# Substitutions in a minibinder against a bacterial nuclear transport factor 2 family protein

Target sequence: MTVLFDDRSDDELLLIFEPMMENCLAGSNEIDHARHVRDFTDRLRNIVTRENLESQCADYQPRLGRFGKREFVCLFRRESSVAVVWRQFFTNSEDEFVNQANFVLVDGRVLIDHCLVC

Starting binder, 76 residues: QNENYIDYKNPEKGEKQKKKLIRLLIRWFRKILREEPLSKKQRKRLKHAIKILKKRLKKSRIVGYDAEVVLELIER

Structure prediction before any mutation:
């Protein structure tokens, strides 16, 4: 865990992470690549190109609709990251999904290094 | 190497990759349940998340990027 993460409570960290995840999912909902990757590490940006995002959206949106509400499950502090898990819903599905993301600190900025909804 | 990334251009291969990711998440969450000091509420929620993931193995379509980070989490 970095010094910044060690200095903050779980609730304080979630105050930082929640708007980042909200923006990330909104970017996907709108198929807005710049918005979607706004807070990604360079590693993740190299994977999530505009074409990759468009392919993801073409795959999930016709069947699931848009990302909807999230309900916090747990937060885990790792040596160099913080992992968060939420229950995730979509607008056009009754099914529950799991949203799992990893947050890291790079040059004083909190970034998303991984996100998976399944 | 490419097996660790979801291939959205090849649906059959992409489905195998998605199921692999779900199995890795289940394995990781089970490891957390065994090894981490969790509150009663957190335990209940994480067990529920595992149930969600098991149901997803019977269905298609996940949204995500890669297994590399999940594999790293499991190995720690």
């Amino acid at each position: 865990m970095t010094v910044l993460f060690d200095d903050r409570s779980d609730d304080e960290l979630l105050l930082i992470f929640e708007p980042m995840m909200e923006n990330c999912l909104a970017g996907s909902n709108e198929i807005d690549h710049a918005r979607h990757v706004r807070d990604f590490t360079d590693r993740l940006r190299n994977i999530v190109t505009r074409e990759n995002l468009e392919s993801q959206c073409a795959d999930y949106q016709p069947r699931l609709g848009r990302f909807g509400k999230r309900e916090f499950v747990c937060l885990f502090r790792r040596e160099s990251s913080v992992a968060v898990v939420w229950r995730q819903f979509f607008t056009n599905s009754e099914d529950e999904f799991v949203n799992q993301a990893n947050f890291v600190l790079v040059d004083g900025r909190v970034l998303i290094d991984h996100c998976l909804v399944c | 190497q490419n097996e660790n990334y979801i291939d959205y251009k090849n649906p059959e291969k992409g489905e195998k990759q998605k199921k692999k990711l779900i199995r890795l998440l289940i394995r990781w969450f089970r490891k957390i349940l065994r090894e981490e000091p969790l509150s009663k509420k957190q335990r209940k929620r994480l067990k529920h998340a595992i149930k969600i993931l098991k149901k997803r193995l019977k269905k298609s379509r996940i949204v995500g990027y890669d297994a590399e980070v999940v594999l790293e989490l499991i190995e720690r």

The site on this nuclear transport factor 2 family protein combined strands bearing hydrophobic side chains (Phe76, Val85, Phe97, Val98, Leu116) with helices bearing Arg43, Gln56 and Tyr60. The binder laid its first two helices on the strands, then ran a loop alongside target Val117 and into a third helix. All structures and outcomes here reflect a prediction model's view of the interface, not laboratory measurements.

## The second helix and the loop beyond it

The first variant changed binder Leu46 to Asn and Ala49 to Gly, both in the second helix. The leucine had grazed target Val73, Cys74 and Phe76, and the alanine target Val98. The pair appeared detrimental to predicted binding. The binder could not be placed reliably, so contacts offered no explanation, though both new residues tend to destabilize helices.

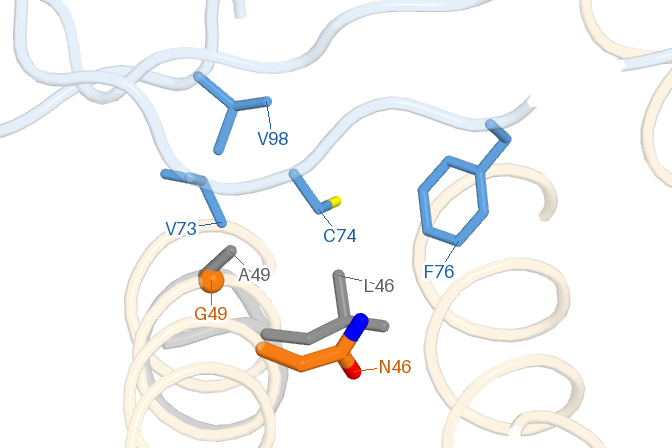
Leu46 to Asn and Ala49 to Gly, with old side chains gray, new ones orange, and target Val73, Cys74, Phe76 and Val98 blue. Throughout, dashed lines are the polar contacts of just the one model drawn; the discussion ignores those that don't recur across predictions.

Next, loop residue Gly64 went to Ser and terminal Arg76 to Val. The glycine had brushed target Gln56 and Cys115 through Val117, while the arginine lay near target Arg78. In the model, the binder was left about as good at binding. Ser64 skimmed target Val117, and removing the like-charge pairing brought no evident benefit.

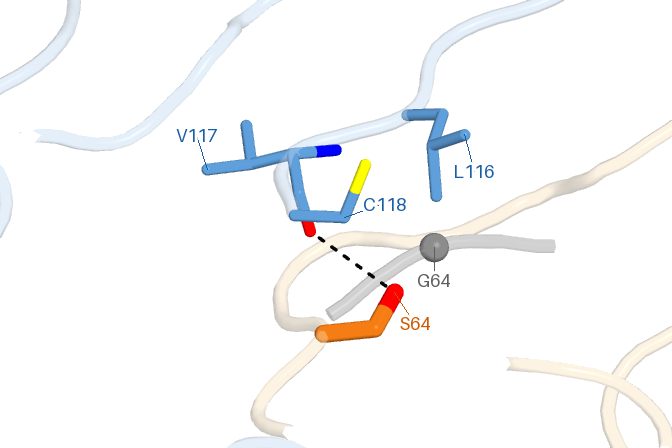
Gly64 to Ser near target Leu116, Val117 and Cys118, with the old binder laid onto the new pose.

Leu53 to Tyr came with Val63 to Gly. Leu53 had rested on target Val98, while Val63 met target Tyr60 and Phe67 and paired its backbone with target Val117. These substitutions yielded a far looser predicted binder, with no dependable pose. Glycine may have emptied a hydrophobic niche, or tyrosine crowded the strands.

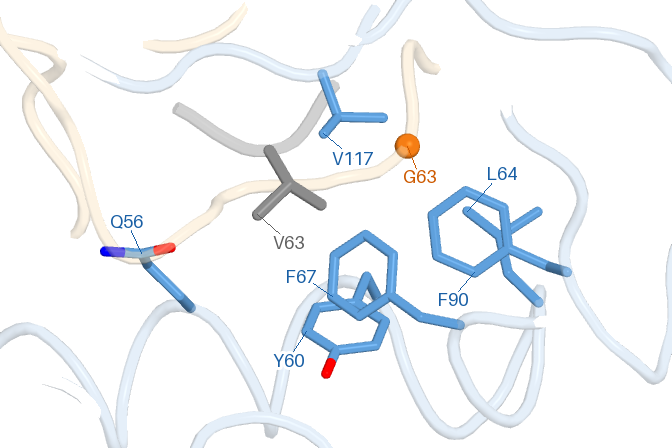
Val63 to Gly, laid onto the earlier design's pose, near target Tyr60, Phe67 and Val117.

Lys55 to Arg and Asp66 to Lys altered, respectively, a light contact with target Asp95 and a salt bridge to target Arg43. The predicted outcome was essentially unchanged affinity. Arg55 grazed target Glu96 and Lys66 found no stable partner, suggesting that the bridge was dispensable.

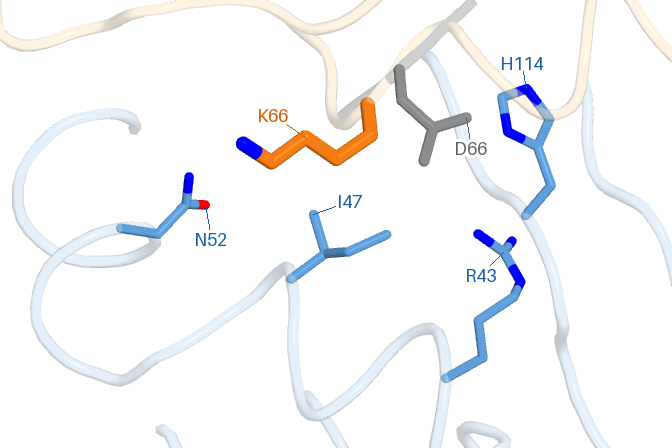
Asp66 to Lys beside target Arg43, Ile47, Asn52 and His114.

Still on the starting design, Arg56 went to Asn and Val63 to Ile. Arg56 had bridged to target Asp95 and leaned on target Phe97 and Cys118; Val63 lay against target Tyr60 and Phe67. The change greatly increased predicted affinity, making this the best design so far. Asn56 hydrogen-bonded to the target backbone at Glu96 and Cys118, and Ile63 reached target Leu64, Phe67, Phe90 and Phe97. A short amide suited to exposed backbone, or fuller hydrophobic packing, could have accounted for the gain.

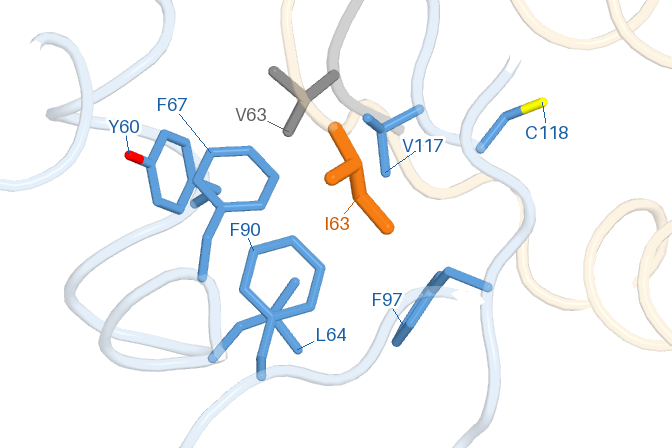
Val63 to Ile among target Tyr60, Leu64, Phe67, Phe90 and Phe97.

## The central loop and its surroundings

Ile62 to Ala, in the loop, was paired with Val70 to Leu, in the third helix. Ile62 had only skimmed target Asp59 and Arg63, and Val70 target His114 and Leu116. The pair appeared strongly beneficial to predicted binding and was carried forward. Ala62 lay lightly along target Leu116 through Cys118, Leu70 settled on target His114, and binder Glu36 gained a salt bridge to target Arg78. Less bulk in the loop and a longer reach from the helix may both have improved the fit.

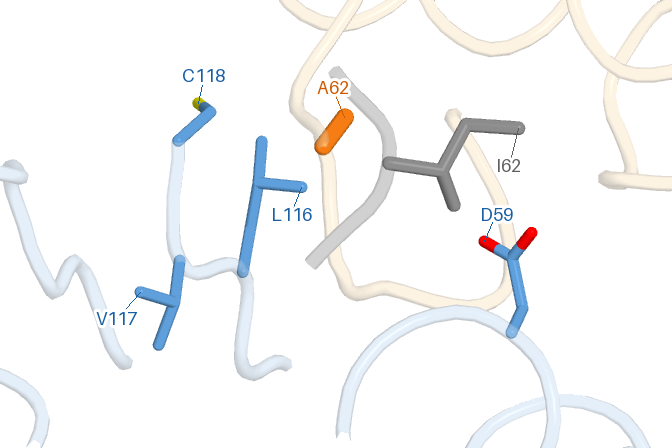
Ile62 to Ala near target Asp59, Leu116, Val117 and Cys118.

Leu46 to Tyr and Gly64 to Asp followed. Leu46 now touched target Phe76, and the Gly64 backbone hydrogen-bonded to target Gln56. In the model, the binder became far worse at binding and had no reliable placement. Either position may have lacked room for the larger residue, and burying aspartate's charge would be costly.

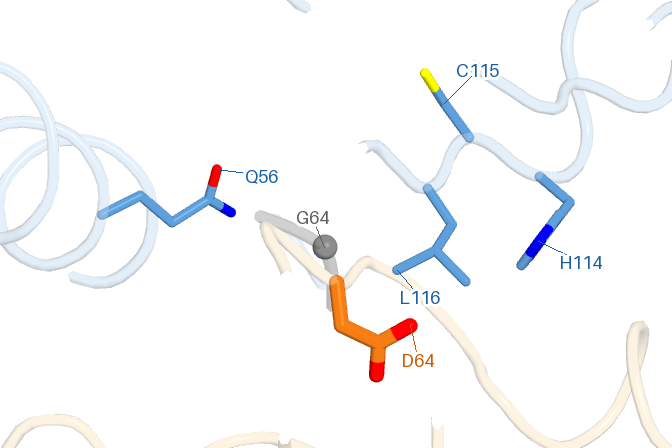
Gly64 to Asp beside target Gln56, His114, Cys115 and Leu116.

Gln42, against target Cys74, went to Glu, and Val69, against target Asn102, Asp113 and His114, went to Lys. This yielded a binder predicted to roughly match the best design so far. Glu42 kept its contact. Lys69 formed a salt bridge with target Asp113 but approached target Arg43, so attraction and repulsion may have cancelled.

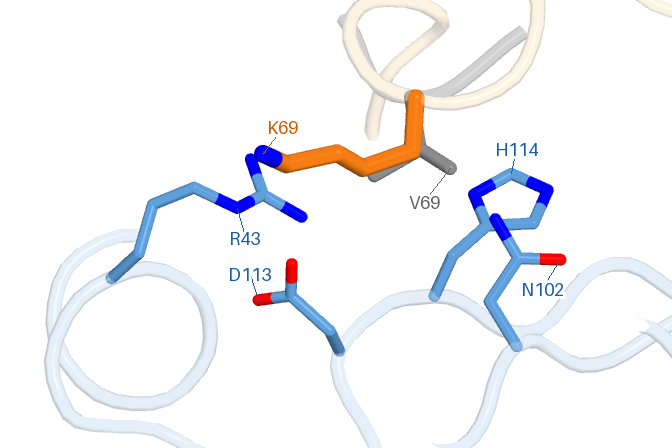
Val69 to Lys among target Arg43, Asn102, Asp113 and His114.

Ile52 to Thr accompanied Leu70 to Phe. Ile52 had spanned target Arg87 and Glu96 through Val98, while Leu70 sat on target His114. The prediction was a large loss of affinity. Thr52 no longer reached target Arg87; Phe70 added target Leu116, but binder Val69 lost target Asn102. The smaller, polar threonine probably covered the strands less well, although the new ring may also have displaced the third helix.

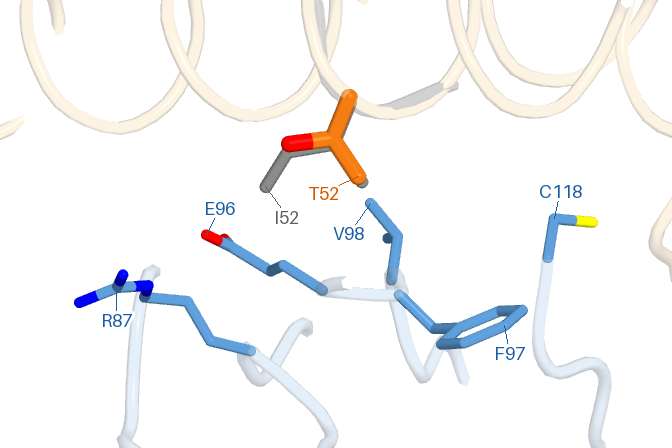
Ile52 to Thr over target Arg87, Glu96, Phe97 and Val98.

Tyr8 to Leu was combined with Leu53 to Phe. Tyr8, in the N-terminal loop, had lain on target Ser55, Gln56 and Asp59, hydrogen-bonding to the glutamine; Leu53 touched target Val98 and Cys118. The change sharply decreased predicted affinity. Leu8 lost the hydrogen bond and the aspartate contact. Phe53 kept its partners, but binder Phe29 left target Val98 and binder Asn56 lost its bond to target Glu96, possibly through crowding.

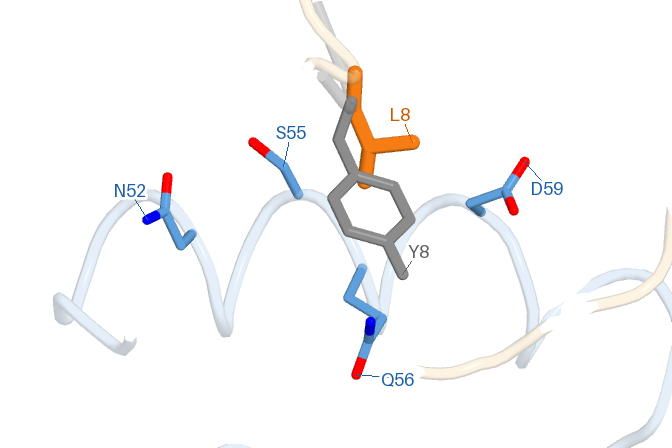
Tyr8 to Leu beside target Asn52, Ser55, Gln56 and Asp59.

Within the central loop, Ile63 went to Val and Tyr65 to Gly. Ile63 had contacted target Gln56, Tyr60, Phe67 and Phe90. Tyr65 had lain on target Val48, Asn52 and Gln56, with hydrogen bonds to target His36 and Gln56. The pair appeared beneficial to predicted binding and gave the new best design so far. Val63 retained its backbone bond to target Val117, while the backbones of Gly65 and Asp66 bonded to target Cys115 and His114, respectively. Losing the ring plausibly let the loop pair more closely with the strand.

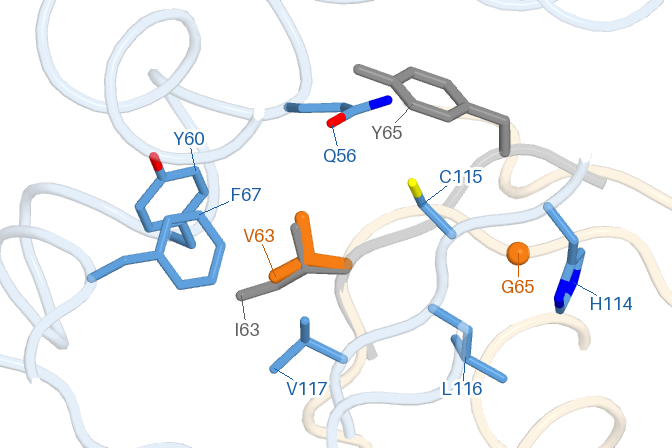
Ile63 to Val and Tyr65 to Gly near target Gln56, Tyr60 and His114 through Val117.

## The target's strands and their rim

Ile32 to Tyr, in the first helix, came with Asn56 to Phe. Ile32 had rested on target Phe76, while Asn56 bonded to the backbone of target Glu96 and touched target Phe97 and Cys118. In the model, the binder was left far worse at binding, with no trustworthy pose. Phenylalanine could not supply the amide's hydrogen bond, and either ring may have been too bulky.

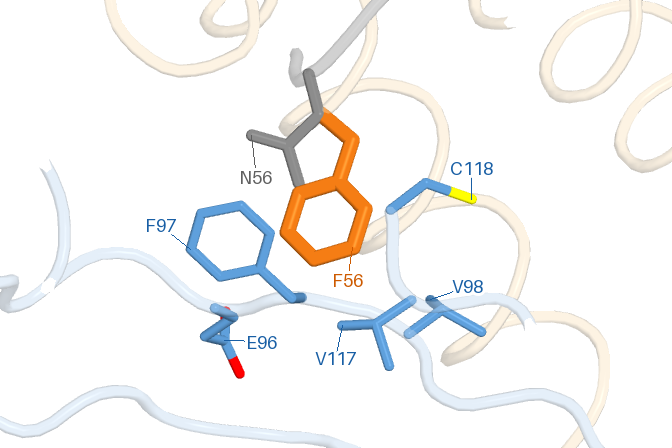
Asn56 to Phe, laid onto the earlier design's pose, near target Glu96, Phe97 and Cys118.

Gln42 to Val and Ala49 to Ser altered a contact with target Cys74 and a glancing one with target Val98. They yielded a binder of similar predicted affinity. Val42 grazed target Cys74, and Ser49 target Val73 and Val98, suggesting that neither bore much of the interface.

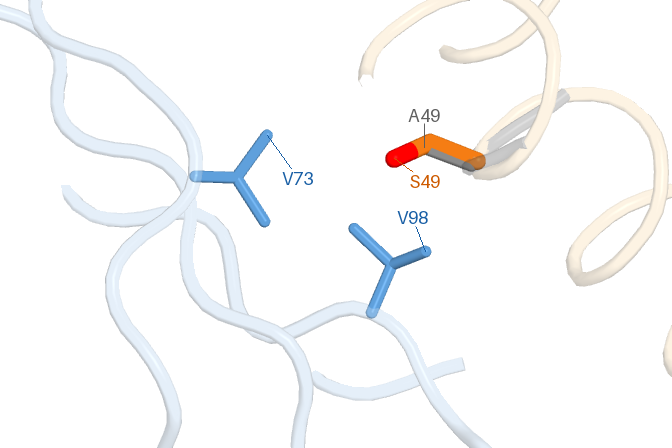
Ala49 to Ser beside target Val73 and Val98.

Arg61 to Ile was tried with Val69 to Ile. Arg61 had bridged to target Asp95 and leaned on target Phe97; Val69 touched target His114. The predicted outcome was no appreciable change in affinity. Ile61 met target Arg63 and Phe97, and Ile69 added target Arg43, so packing perhaps offset the lost salt bridge.

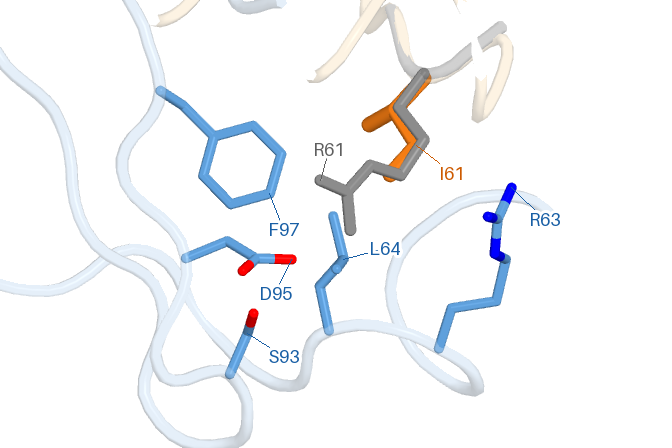
Arg61 to Ile near target Arg63, Asp95 and Phe97.

Leu25, against target Gln100, went to Gln, and Val63, against target Gln56 and Tyr60, went to Ile. The change left predicted affinity about the same. Gln25 added target Leu116 and Cys118, and Ile63 added packing with target Phe67, Phe90 and Val117, but binder Trp28 lost target Phe76. These shifts may have balanced.

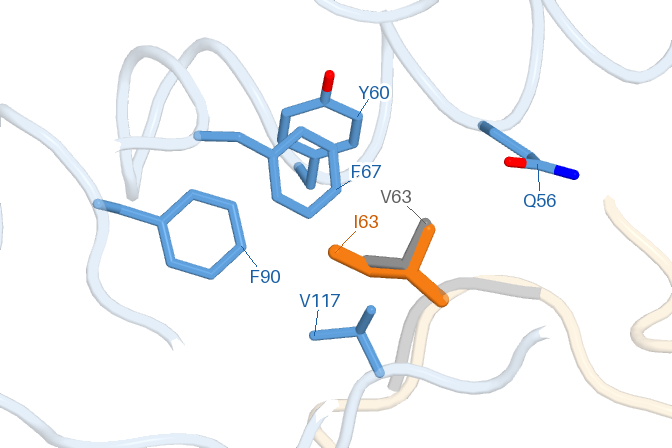
Val63 to Ile among target Gln56, Tyr60, Phe67, Phe90 and Val117.

Lys55 to Met and Val69 to Glu replaced the salt-bridge partner of target Asp95 and a residue resting on target His114. The pair appeared inconsequential for predicted binding. Met55 only brushed the aspartate, and Glu69 bridged to target Arg43 while nearing target Asp113. As with lysine, a charge at position 69 seemed to meet both attraction and repulsion.

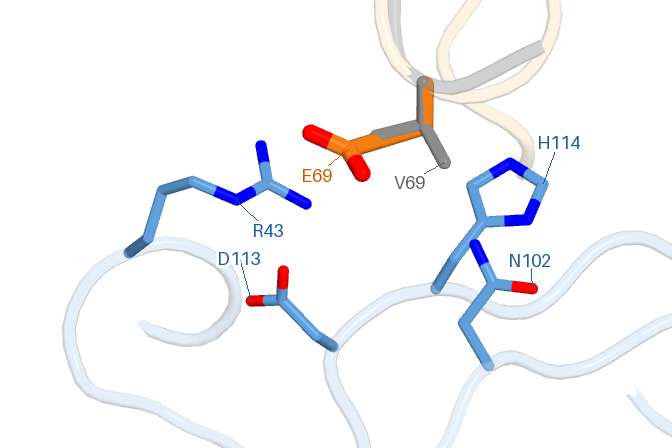
Val69 to Glu among target Arg43, Asn102, Asp113 and His114.

## The first helix and the loops

Arg27, which had no lasting target contact, went to Glu, and Val63, still against target Gln56 and Tyr60, went to Ile. In the model, binding was about the same. Glu27 stayed clear of the target, while Ile63 again reached target Phe67 and Phe90. Valine and isoleucine thus seemed interchangeable, hinting that Asn56 and Gly65 drove their respective gains, although the backgrounds differed.

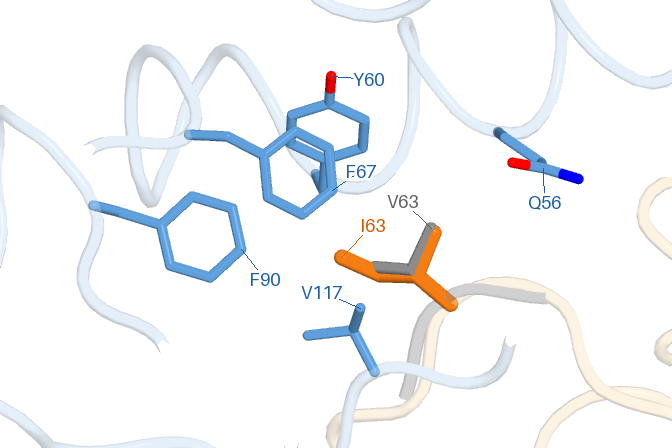
Val63 to Ile beside target Tyr60, Phe67, Phe90 and Val117.

Phe29 to Asp was paired with Glu36 to Gln. Phe29 had covered target Val85 and Val98, and Glu36 had bridged to target Arg78. The substitutions yielded a looser predicted binder. Asp29 hydrogen-bonded to target Gln100 instead, and Gln36 had no steady partner. Uncovering the valines, losing the bridge, or both probably explained the decline.

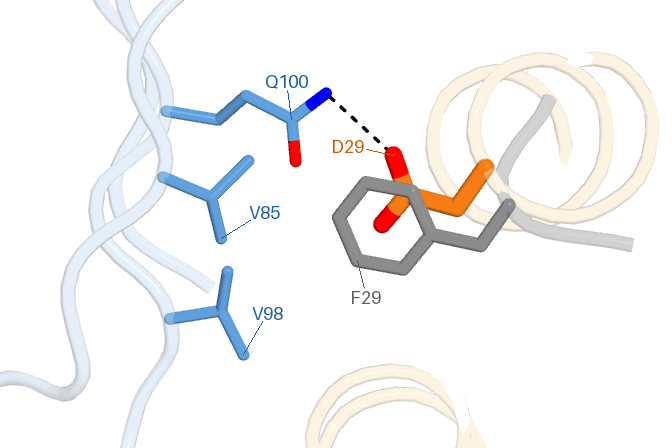
Phe29 to Asp near target Val85, Val98 and Gln100.

Leu25 to Pro and Phe29 to Tyr altered the contacts with target Gln100 and with target Val85 and Val98, respectively. The prediction was a large loss of affinity. Pro25 touched target Leu116, Tyr29 traded target Val98 for a hydrogen bond to target Gln100, and binder Gly65 lost its bond to target Cys115. Proline may have distorted the helix, and the hydroxyl may have drawn the ring off its hydrophobic seat.

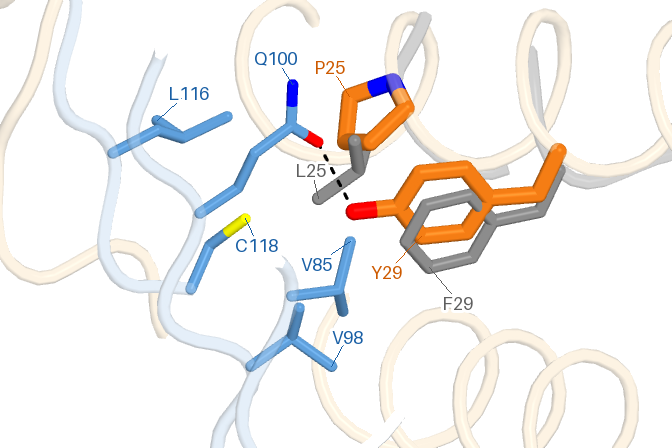
Phe29 to Tyr and Leu25 to Pro near target Val85, Val98, Gln100 and Leu116.

## The whole interface

The best design overall carried Arg56 to Asn, Ile62 to Ala, Tyr65 to Gly and Val70 to Leu, with position 63 back at valine. Its interface was confidently modelled, and its predicted binding was far better than that of the start.

Final binder: QNENYIDYKNPEKGEKQKKKLIRLLIRWFRKILREEPLSKKQRKRLKHAIKILKKNLKKSRAVGGDAEVLLELIER

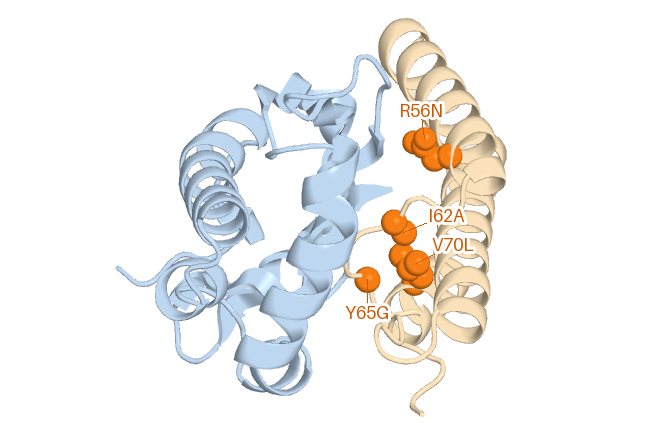
The final complex, with the target pale blue, the binder pale orange and side chains that differ from the start as orange spheres.

The predictions favored a binder loop whose backbone paired with the target strand from His114 to Val117, with small residues at 62, 64 and 65 and valine or isoleucine at 63. They also favored hydrophobic cover of the target's strands by binder Phe29, Ile32, Ile52 and Leu53, a short amide at 56 to meet the target backbone, leucine at 70 against target His114, and tyrosine at 8 beside target Gln56. Since substitutions came in pairs, each preference remained an inference.

Binder positions 42, 55, 61, 66 and 69 tolerated other chemistry, and new salt bridges from 69 brought no predicted gain. The substitutions to avoid were those found in the weaker predicted binders: aromatic rings at 32, 46, 53, 56 or 70, polar groups at 29, 46 or 52, leucine at 8, aspartate at 64, glycine at 63, and proline or glycine within the helices.